Target, the TrfB transcriptional repressor protein domain-containing protein from Ideonella sakaiensis: MTPEQFEALASLARLQATAESVRMVMVDGLSQVEAGERTGKSKQAVYRDVRKARQVLALARQACGLPPDSAA

Starting antibody Fv, numbered sequentially along each chain: VH: EVQLVESGGGVVQPGRSLRLSCAASEFTFSKYDMHWVRQAPGKGLEWVALITDKGNHKYYADSVKGRFTISRDNSKNTLYLQMNSLRAEDTAVYYCARDYEEEDNYSVGMDVWGQGTTVTVSS VL: EIVMTQSPAFMSATPGDKVNISCKASQDIIDEVNWYQQKPGEAAIFIIQEATKRLPGISPRFSGSGYGTDFTLTINNIESEDAAYYFCLQAYEDILTFGGGTKVEIK

Co-folded model of the target and the binder:
């Protein structure tokens, strides 16, 4: 996704402290392991944080009449 | 077959310390996050602690925070739980457990458990 | 910490029954619930991940459902070997918490 799309998602999902690792995965295309290494988080923590963001994205798409996630 | 074997349990007085060990075999220990879980006699399961595969992240239940320390030695395929300032409510069977690994799925889960070691804290 | 409340604490079932076990979280945890089976004198077995995903080797008689705060483990066509304690676990935070457990007996 684009940086602008991510900033909107981060605001909706209230990602605050988790936003950097989630951005690394969803915008920059890093693996969850690599994002964790760069942010001092476990791969499990990054996985959970990305899943929270994807769930908010799916709900926002549904509210607009769109499919929840084209990659799902 | 994948195995986890706990040891170091026993009977101790309140305020004393014990160190539990968990020996791992038949899998690549250094690739897995590890847990301790306990079960008081006749009670349910209580998660105690987690350590990541590299040992760089550790998490504890509030009931043990500041008293227990989880650690690992990947060169010896061994997980440890140092239990200080033991209390009667720490009396339980202590299990070590391996965190579940699936490709691209890093959700926490405990797929392999040991048989447990018993800790009794009694005056 | 997140509290997981299980109900019922006990149930008795007849072979062939459909059994439902409830687990309620003290806050929204999306789908980050595990289910475990523990037979008397044994360590637990991991049966359901992320509310609905059966682990490899787990009978398709077991299924999980729920989202947010309310979760259910369903055992279809229950068999005598299913007599056990069942526990939910929240995996939403770094500090994990189990539910209080449900004892299932088979008549």
């Amino acid at each position: 996704m684009t940086p602008e799309q991510f900033e909107a998602l981060a605001s909706l999902a209230r990602l605050q402290a988790t936003a950097e690792s989630v951005r690394m995965v969803m915008v920059d295309g890093l693996s969850q392991v690599e994002a964790g290494e760069r942010t001092g988080k476990s791969k499990q923590a990054v996985y959970r944080d990305v899943r929270k963001a994807r769930q908010v994205l799916a709900l926002a798409r549904q509210a607009c009449g769109l499919p929840p996630d084209s990659a799902a | 077959e994948v195995q986890l074997v706990e040891s170091g349990g026993g009977v101790v007085q309140p305020g004393r310390s014990l160190r539990l060990s968990c020996a791992a075999s038949e899998f690549t220990f250094s690739k897995y996050d590890m847990h301790w879980v306990r079960q008081a006699p006749g009670k349910g399961l209580e998660w105690v602690a987690l350590i990541t595969d590299k040992g760089n992240h550790k998490y504890y239940a509030d009931s043990v925070k500041g008293r227990f320390t989880i650690s690992r030695d990947n060169s010896k395929n061994t997980l440890y739980l140092q239990m200080n300032s033991l209390r009667a409510e720490d009396t339980a069977v202590y299990y070590c457990a391996r965190d579940y690994e699936e490709e691209d799925n890093y959700s926490v889960g405990m797929d392999v458990w040991g048989q447990g070691t018993t800790v009794t804290v009694s005056s | 910490e997140i509290v997981m409340t299980q109900s019922p604490a006990f149930m008795s079932a007849t072979p062939g029954d459909k059994v439902n076990i409830s687990c309620k979280a003290s806050q929204d945890i999306i789908d980050e619930v595990n289910w475990y089976q523990q037979k008397p004198g044994e360590a637990a077995i991991f049966i359901i991940q992320e509310a609905t995903k059966r682990l490899p080797g787990i009978s398709p008689r077991f299924s999980g459902s729920g989202y947010g705060t309310d979760f259910t483990l369903t055992i279809n066509n229950i068999e005598s070997e299913d007599a056990a304690y069942y526990f939910c676990l929240q995996a939403y935070e770094d500090i994990l918490t189990f539910g209080g457990g449900t004892k299932v007996e088979i008549k």

All structures here were generated by a model, and the effects on binding were predicted from them rather than measured.

## Step 1: heavy 104

The first swap, heavy D104R, reversed a charge in CDR-H3, where the aspartate had only grazed target Q32 and Y47. The variant ranked worse than the starting design, which remained the reference.

The model could not place the arginine variant with confidence, so its contacts could not be read. Repulsion from nearby basic residues such as target K43 and R51 was a possible cause, but no more than that.

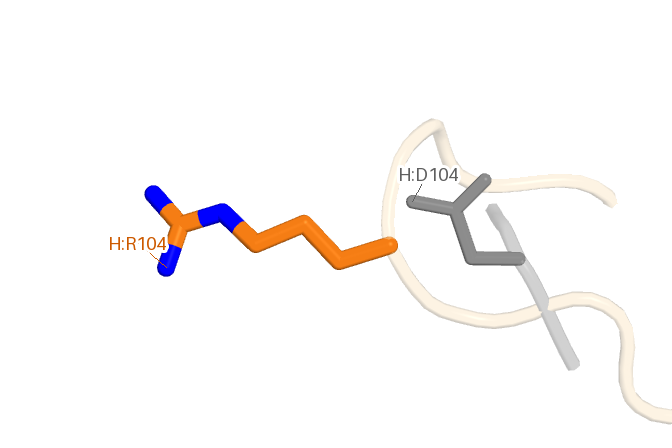
Heavy D104R, with no target residue near enough to draw; close-ups show the old side chain in gray, the new one in orange and target residues in blue. Each close-up shows one of several predicted models, with close polar atoms joined by dashes; some don't hold up in repeat predictions, and the text doesn't count them.

## Step 2: heavy 99

Heavy D99N removed a charge from CDR-H3 while keeping nearly the same shape. The aspartate had made only faint contact with target Q44. The swap was predicted to be tolerated, with no real gain, and was not kept.

Asparagine touched Q44 just as lightly, while heavy H57 lost its packing against target G40. The charge at heavy 99 seemed to matter little.

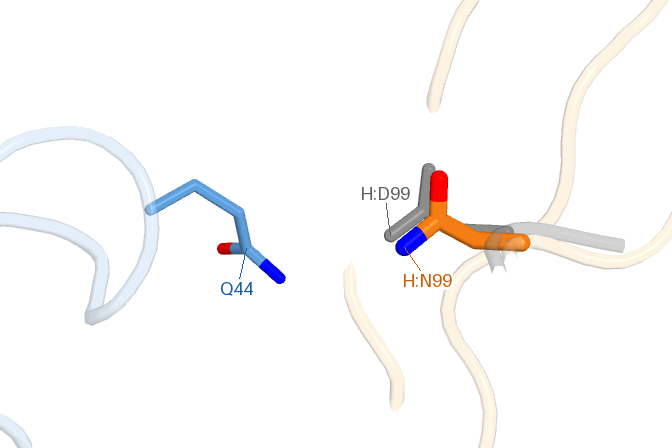
Heavy D99N beside target Q44.

## Step 3: light 32

In CDR-L1, light E32F replaced a glutamate that had formed a salt bridge with target R51. Predicted affinity was higher, and this design became the reference.

The phenylalanine lay against target R48 and R51, and light I30 gained contact with target K52. Arginine offers more than a charge: its aliphatic stem and flat guanidinium group can both pack against an aromatic ring. Such packing was probably worth more than the exposed salt bridge, especially as light D31 and E50 were already there to pair with R51.

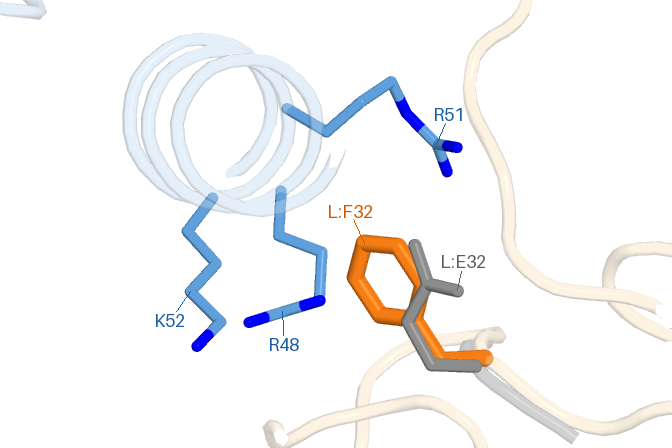
Light E32F with target R48, R51 and K52.

## Step 4: heavy 105

Heavy N105R altered a CDR-H3 residue that had both hydrogen-bonded to target Y47 and rested against it. Predicted binding was essentially unchanged, so the reference kept its asparagine.

Arginine preserved the packing but gave up the hydrogen bond, while the backbone of heavy D104 formed one with target Q32. Either these changes offset each other or the original bond had contributed little.

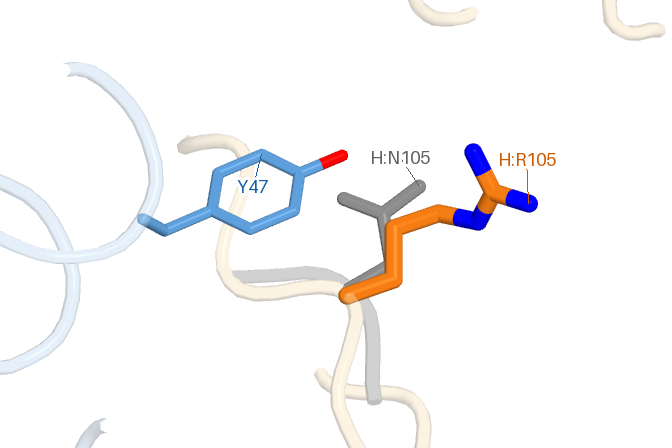
Heavy N105R next to target Y47.

## Step 5: heavy 108

Further along CDR-H3, heavy V108Y put a large aromatic side chain in place of a valine that had packed against target Q44. By the model, the result was more likely to bind, and the tyrosine was carried forward.

Its partner was still Q44. A ring may have covered the glutamine more fully than the short valine could, although the contacts alone did not explain the gain.

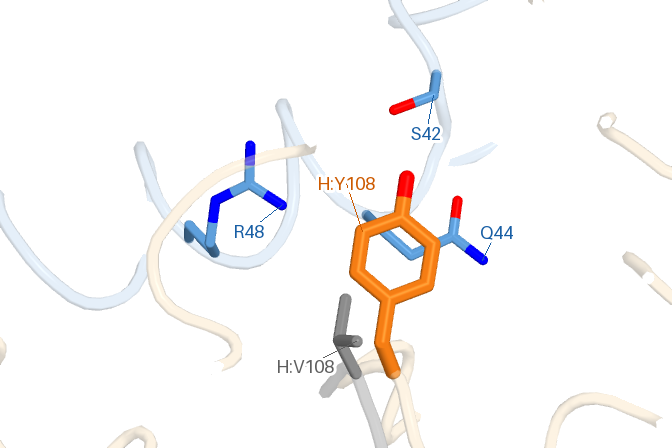
Heavy V108Y with target S42, Q44 and R48.

## Step 6: light 32

Light F32E restored the original glutamate. In the current reference, the phenylalanine had been nestled against target Y47, R48 and R51. The swap was predicted to be damaging and was dropped.

The salt bridge to R51 returned, but the ring's packing disappeared, along with the contact between light I30 and target K52. This mirrored step 3 and suggested that covering this patch counted for more than adding another complementary charge.

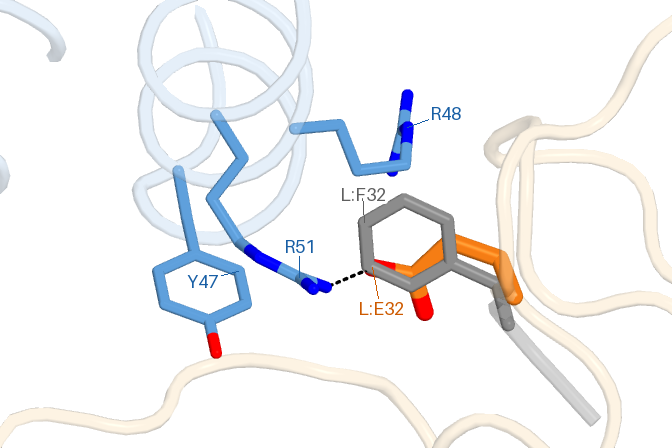
Light F32E with target Y47, R48 and R51.

## Step 7: light 91

Light A91Q lengthened a CDR-L3 residue that had just brushed target R48. Predicted binding was weaker, and the alanine stayed.

Glutamine reached target Q44 and R48 only marginally, yet contacts shifted across the heavy chain. Heavy D53 gained a salt bridge to target K43, and heavy Y108 gained packing on target Y47. Meanwhile, heavy D33 and N105 lost their hydrogen bonds to target Q44 and Y47, respectively, and heavy H57 came away from target S42. The larger side chain probably disturbed the overall fit without adding a useful contact of its own.

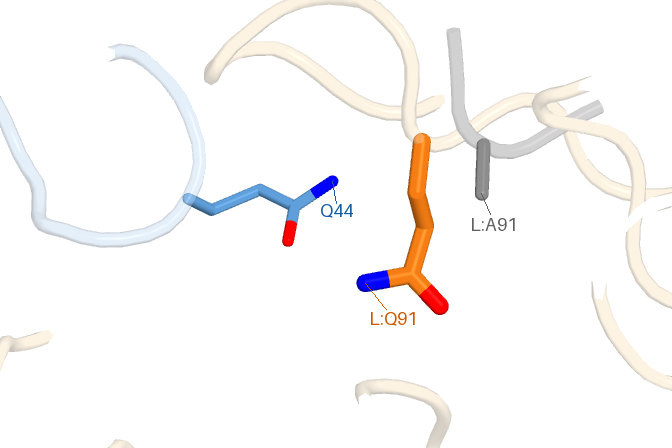
Light A91Q near target Q44.

## Step 8: light 30

Back in CDR-L1, light I30M exchanged a branched side chain for a longer, more flexible one. The isoleucine had leaned on target K52. This design ranked better and took over as the reference.

Methionine packed against target R51 as well as K52. Its reach probably let it lie along the nonpolar stems of both residues, extending the surface covered by light F32.

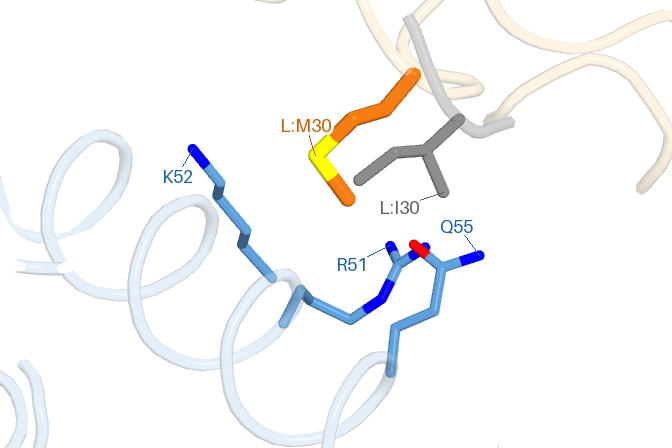
Light I30M with target R51, K52 and Q55.

## Step 9: heavy 52, 104 and 105

Heavy T52S + D104G + N105R changed CDR-H2 and CDR-H3 together. Heavy T52 had no consistent contact with the target, heavy D104 had skimmed target Y47, and heavy N105 had hydrogen-bonded to and packed against that same tyrosine. The combination was predicted to be advantageous, and all three swaps entered the reference.

Serine likewise made no lasting contact, glycine lightly touched target Q32 and Y47, and arginine kept only the packing on Y47. Heavy S107 lost its own packing there, so the contacts gave no clear reason for the improvement. N105R alone had been neutral in an earlier background, and the other swaps were not isolated, so none could be given the credit.

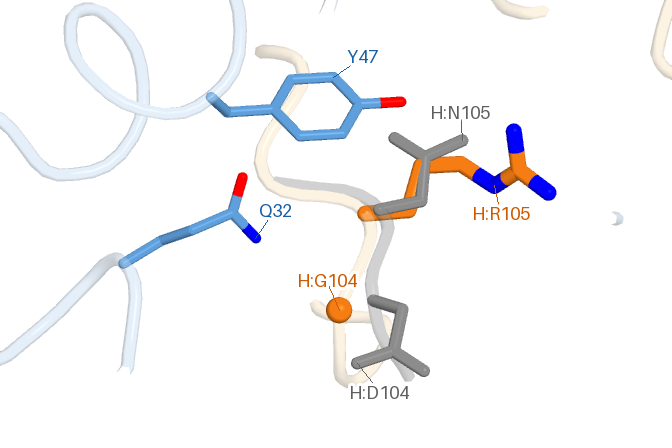
Heavy D104G + N105R with target Q32 and Y47.

## Step 10: light 32

Light F32N put a small, neutral, polar residue where the ring had contacted target Y47, R48 and R51. Predicted affinity was lower, so the reference did not change.

Asparagine scarcely reached R51. Light M30 also lost its packing on R51, and heavy H57 its packing on target G40. Since neutral and acidic replacements had both fallen short, the advantage of phenylalanine probably came from its broad nonpolar surface and not simply from removing a charge.

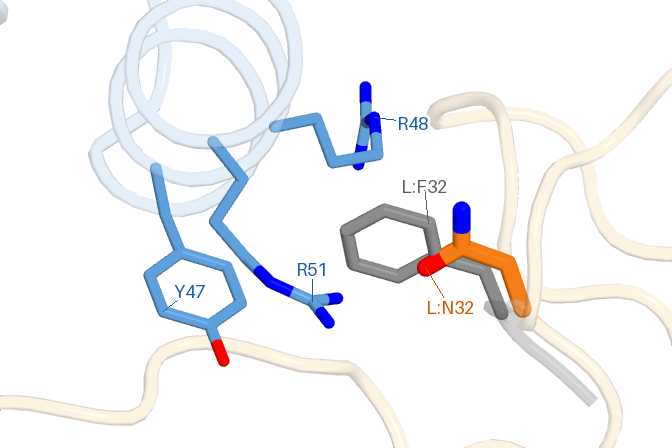
Light F32N with target Y47, R48 and R51.

## Step 11: heavy 104

Heavy G104Q added a polar side chain where glycine had sat at the fringe of target Q32 and Y47. The variant ranked about level with the reference and was not adopted.

Glutamine made the same faint contacts. The position therefore seemed to need neither the small size nor the flexibility of glycine. This also made charge a more plausible explanation than length for the uncertain arginine variant in step 1.

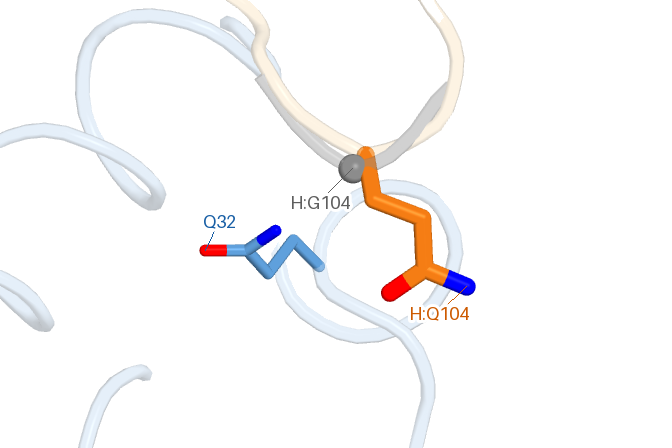
Heavy G104Q beside target Q32.

## Step 12: light 32

Light F32E was tried again, now with light M30 nearby and the step 9 swaps in place. The phenylalanine had still been packed against target Y47, R48 and R51. The model judged the variant less likely to bind, and it was discarded.

Glutamate once more bridged to R51, and light Y92 picked up contact with target K52. Apparently neither made up for the ring, whose advantage had now held in several backgrounds.

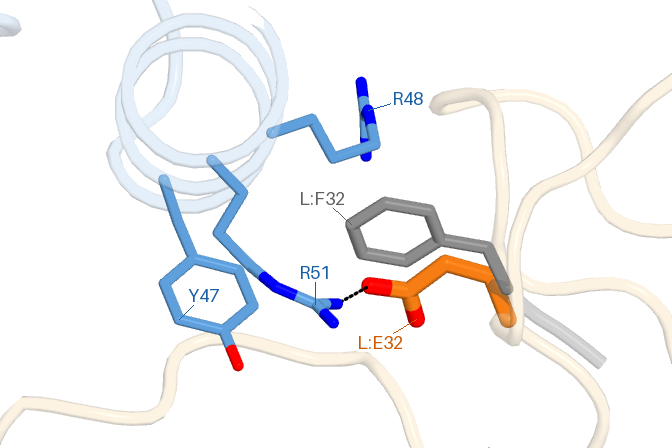
Light F32E in the later background, with target Y47, R48 and R51.

## Step 13: heavy 59, light 31 and 50

This step combined heavy Y59E + light D31T + light E50K. Heavy Y59, in CDR-H2, had barely met target S42. Light D31, in CDR-L1, and light E50, in CDR-L2, had each formed a salt bridge with target R51, and E50 had also hydrogen-bonded to and packed against target Y47. Predicted binding was far weaker, and none of the swaps was kept.

Heavy E59 made no steady contact, light T31 only grazed R51, and light K50 only grazed Y47 and R51. Heavy H57 slipped off target G40 and K41, although heavy D33 gained a salt bridge to target K43. Stripping R51 of its acidic partners while bringing a lysine close was the likeliest cause, but the share of each swap could not be separated.

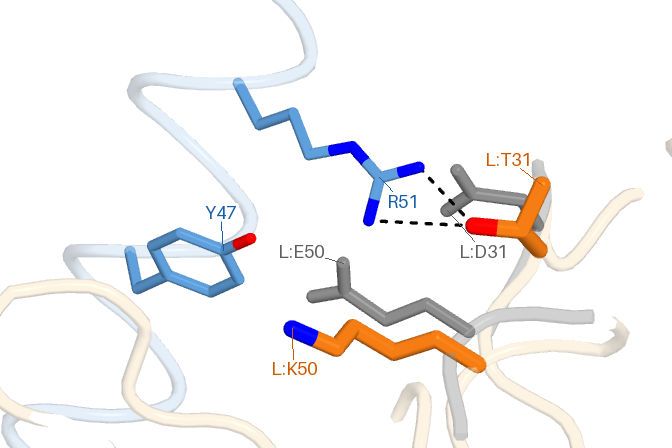
Light D31T + E50K with target Y47 and R51.

## Step 14: heavy 59 and 106, light 94

The swaps here were heavy Y59D + heavy Y106P + light D94E. Heavy Y59 had lightly touched target S42, while heavy Y106 had spread from CDR-H3 across target Q32, V33, K43, Q44 and Y47. Light D94, in CDR-L3, had started in a salt bridge with target R48 but was by now hydrogen-bonded to S42. The set ranked worse and was left behind.

Proline retained K43, Q44 and Y47 but no longer reached Q32 or V33. Heavy D59 had no stable partner, and light E94 packed on target A45 in place of the hydrogen bond. Heavy D33 gained a salt bridge to K43, but heavy H57 lost target G40, and heavy R105 came close to the like charge of target R51. Losing the tyrosine's coverage and constraining the loop with proline may have hurt, though the other swaps could also have contributed.

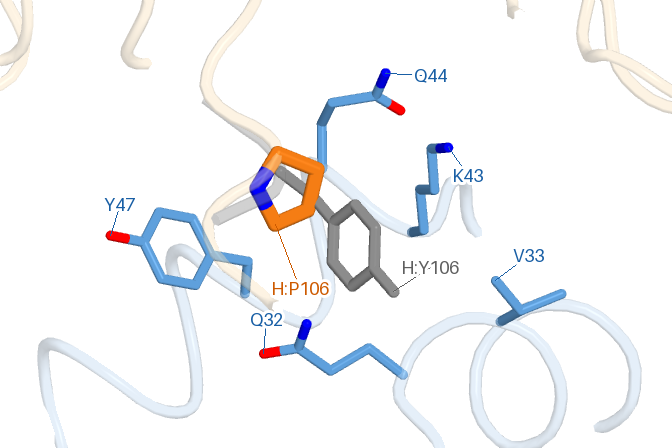
Heavy Y106P with target Q32, V33, K43, Q44 and Y47.

## Step 15: heavy 107

Heavy S107G removed a small CDR-H3 side chain that had been in only slight contact with target Q44 and Y47. The swap was predicted to be tolerated but brought no advantage, so serine was retained.

Glycine touched the same residues just as faintly, suggesting that the hydroxyl did little at the interface.

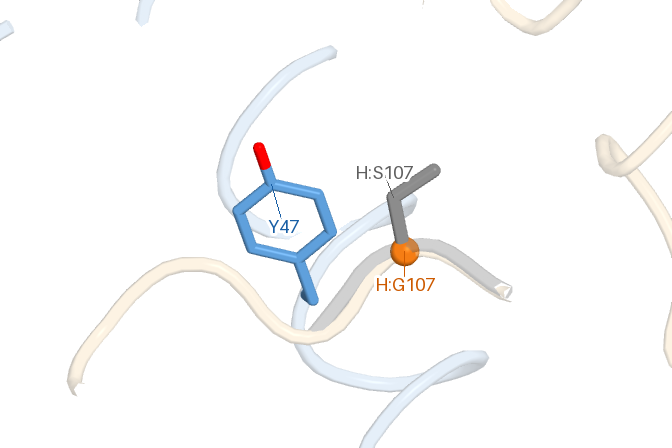
Heavy S107G near target Y47.

## What the predictions favor

The best design was the reference reached in step 9: VH: EVQLVESGGGVVQPGRSLRLSCAASEFTFSKYDMHWVRQAPGKGLEWVALISDKGNHKYYADSVKGRFTISRDNSKNTLYLQMNSLRAEDTAVYYCARDYEEEGRYSYGMDVWGQGTTVTVSS VL: EIVMTQSPAFMSATPGDKVNISCKASQDIMDFVNWYQQKPGEAAIFIIQEATKRLPGISPRFSGSGYGTDFTLTINNIESEDAAYYFCLQAYEDILTFGGGTKVEIK

It carried heavy T52S + D104G + N105R + V108Y and light I30M + E32F. It ranked far better than the start, and its interface was modelled with confidence.

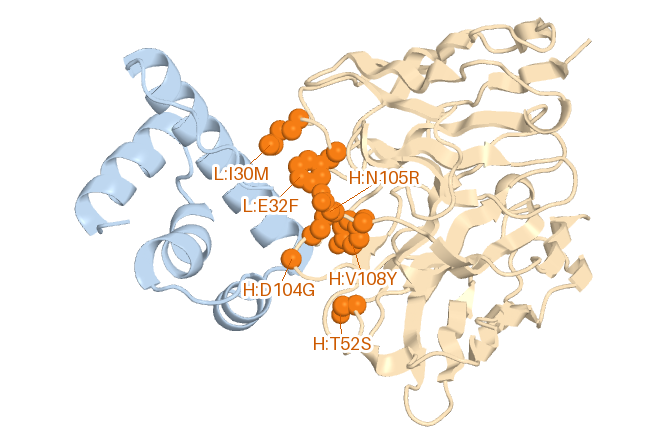
The whole final complex, with the target in pale blue, the binder in pale orange and side chains that differ from the start as orange spheres.

On the helical patch formed by target Y47, R48, R51 and K52, the predictions favored nonpolar packing alongside acidic partners. The best supported choice was an aromatic ring at light 32, joined by a flexible methionine at light 30. Light D31 and E50 supplied the salt bridges to R51, and light Y92 held R48 through packing and a backbone hydrogen bond.

Around target Q44, the model preferred tyrosine to valine at heavy 108, while heavy Y106 provided broad coverage and heavy D33 a hydrogen bond. The remaining contacts were heavy K54 with target E37, heavy H57 with target G40 and K41, heavy R105 with target Y47, and light D94 with target S42. Heavy 99, 105 and 107 were indifferent to the single swaps tried.

The predictions argued against glutamate or asparagine at light 32, glutamine in place of the small alanine at light 91 and, less certainly, arginine at heavy 104. On the evidence of combined swaps only, they also favored keeping the ring at heavy 106 and the acidic residues facing target R51.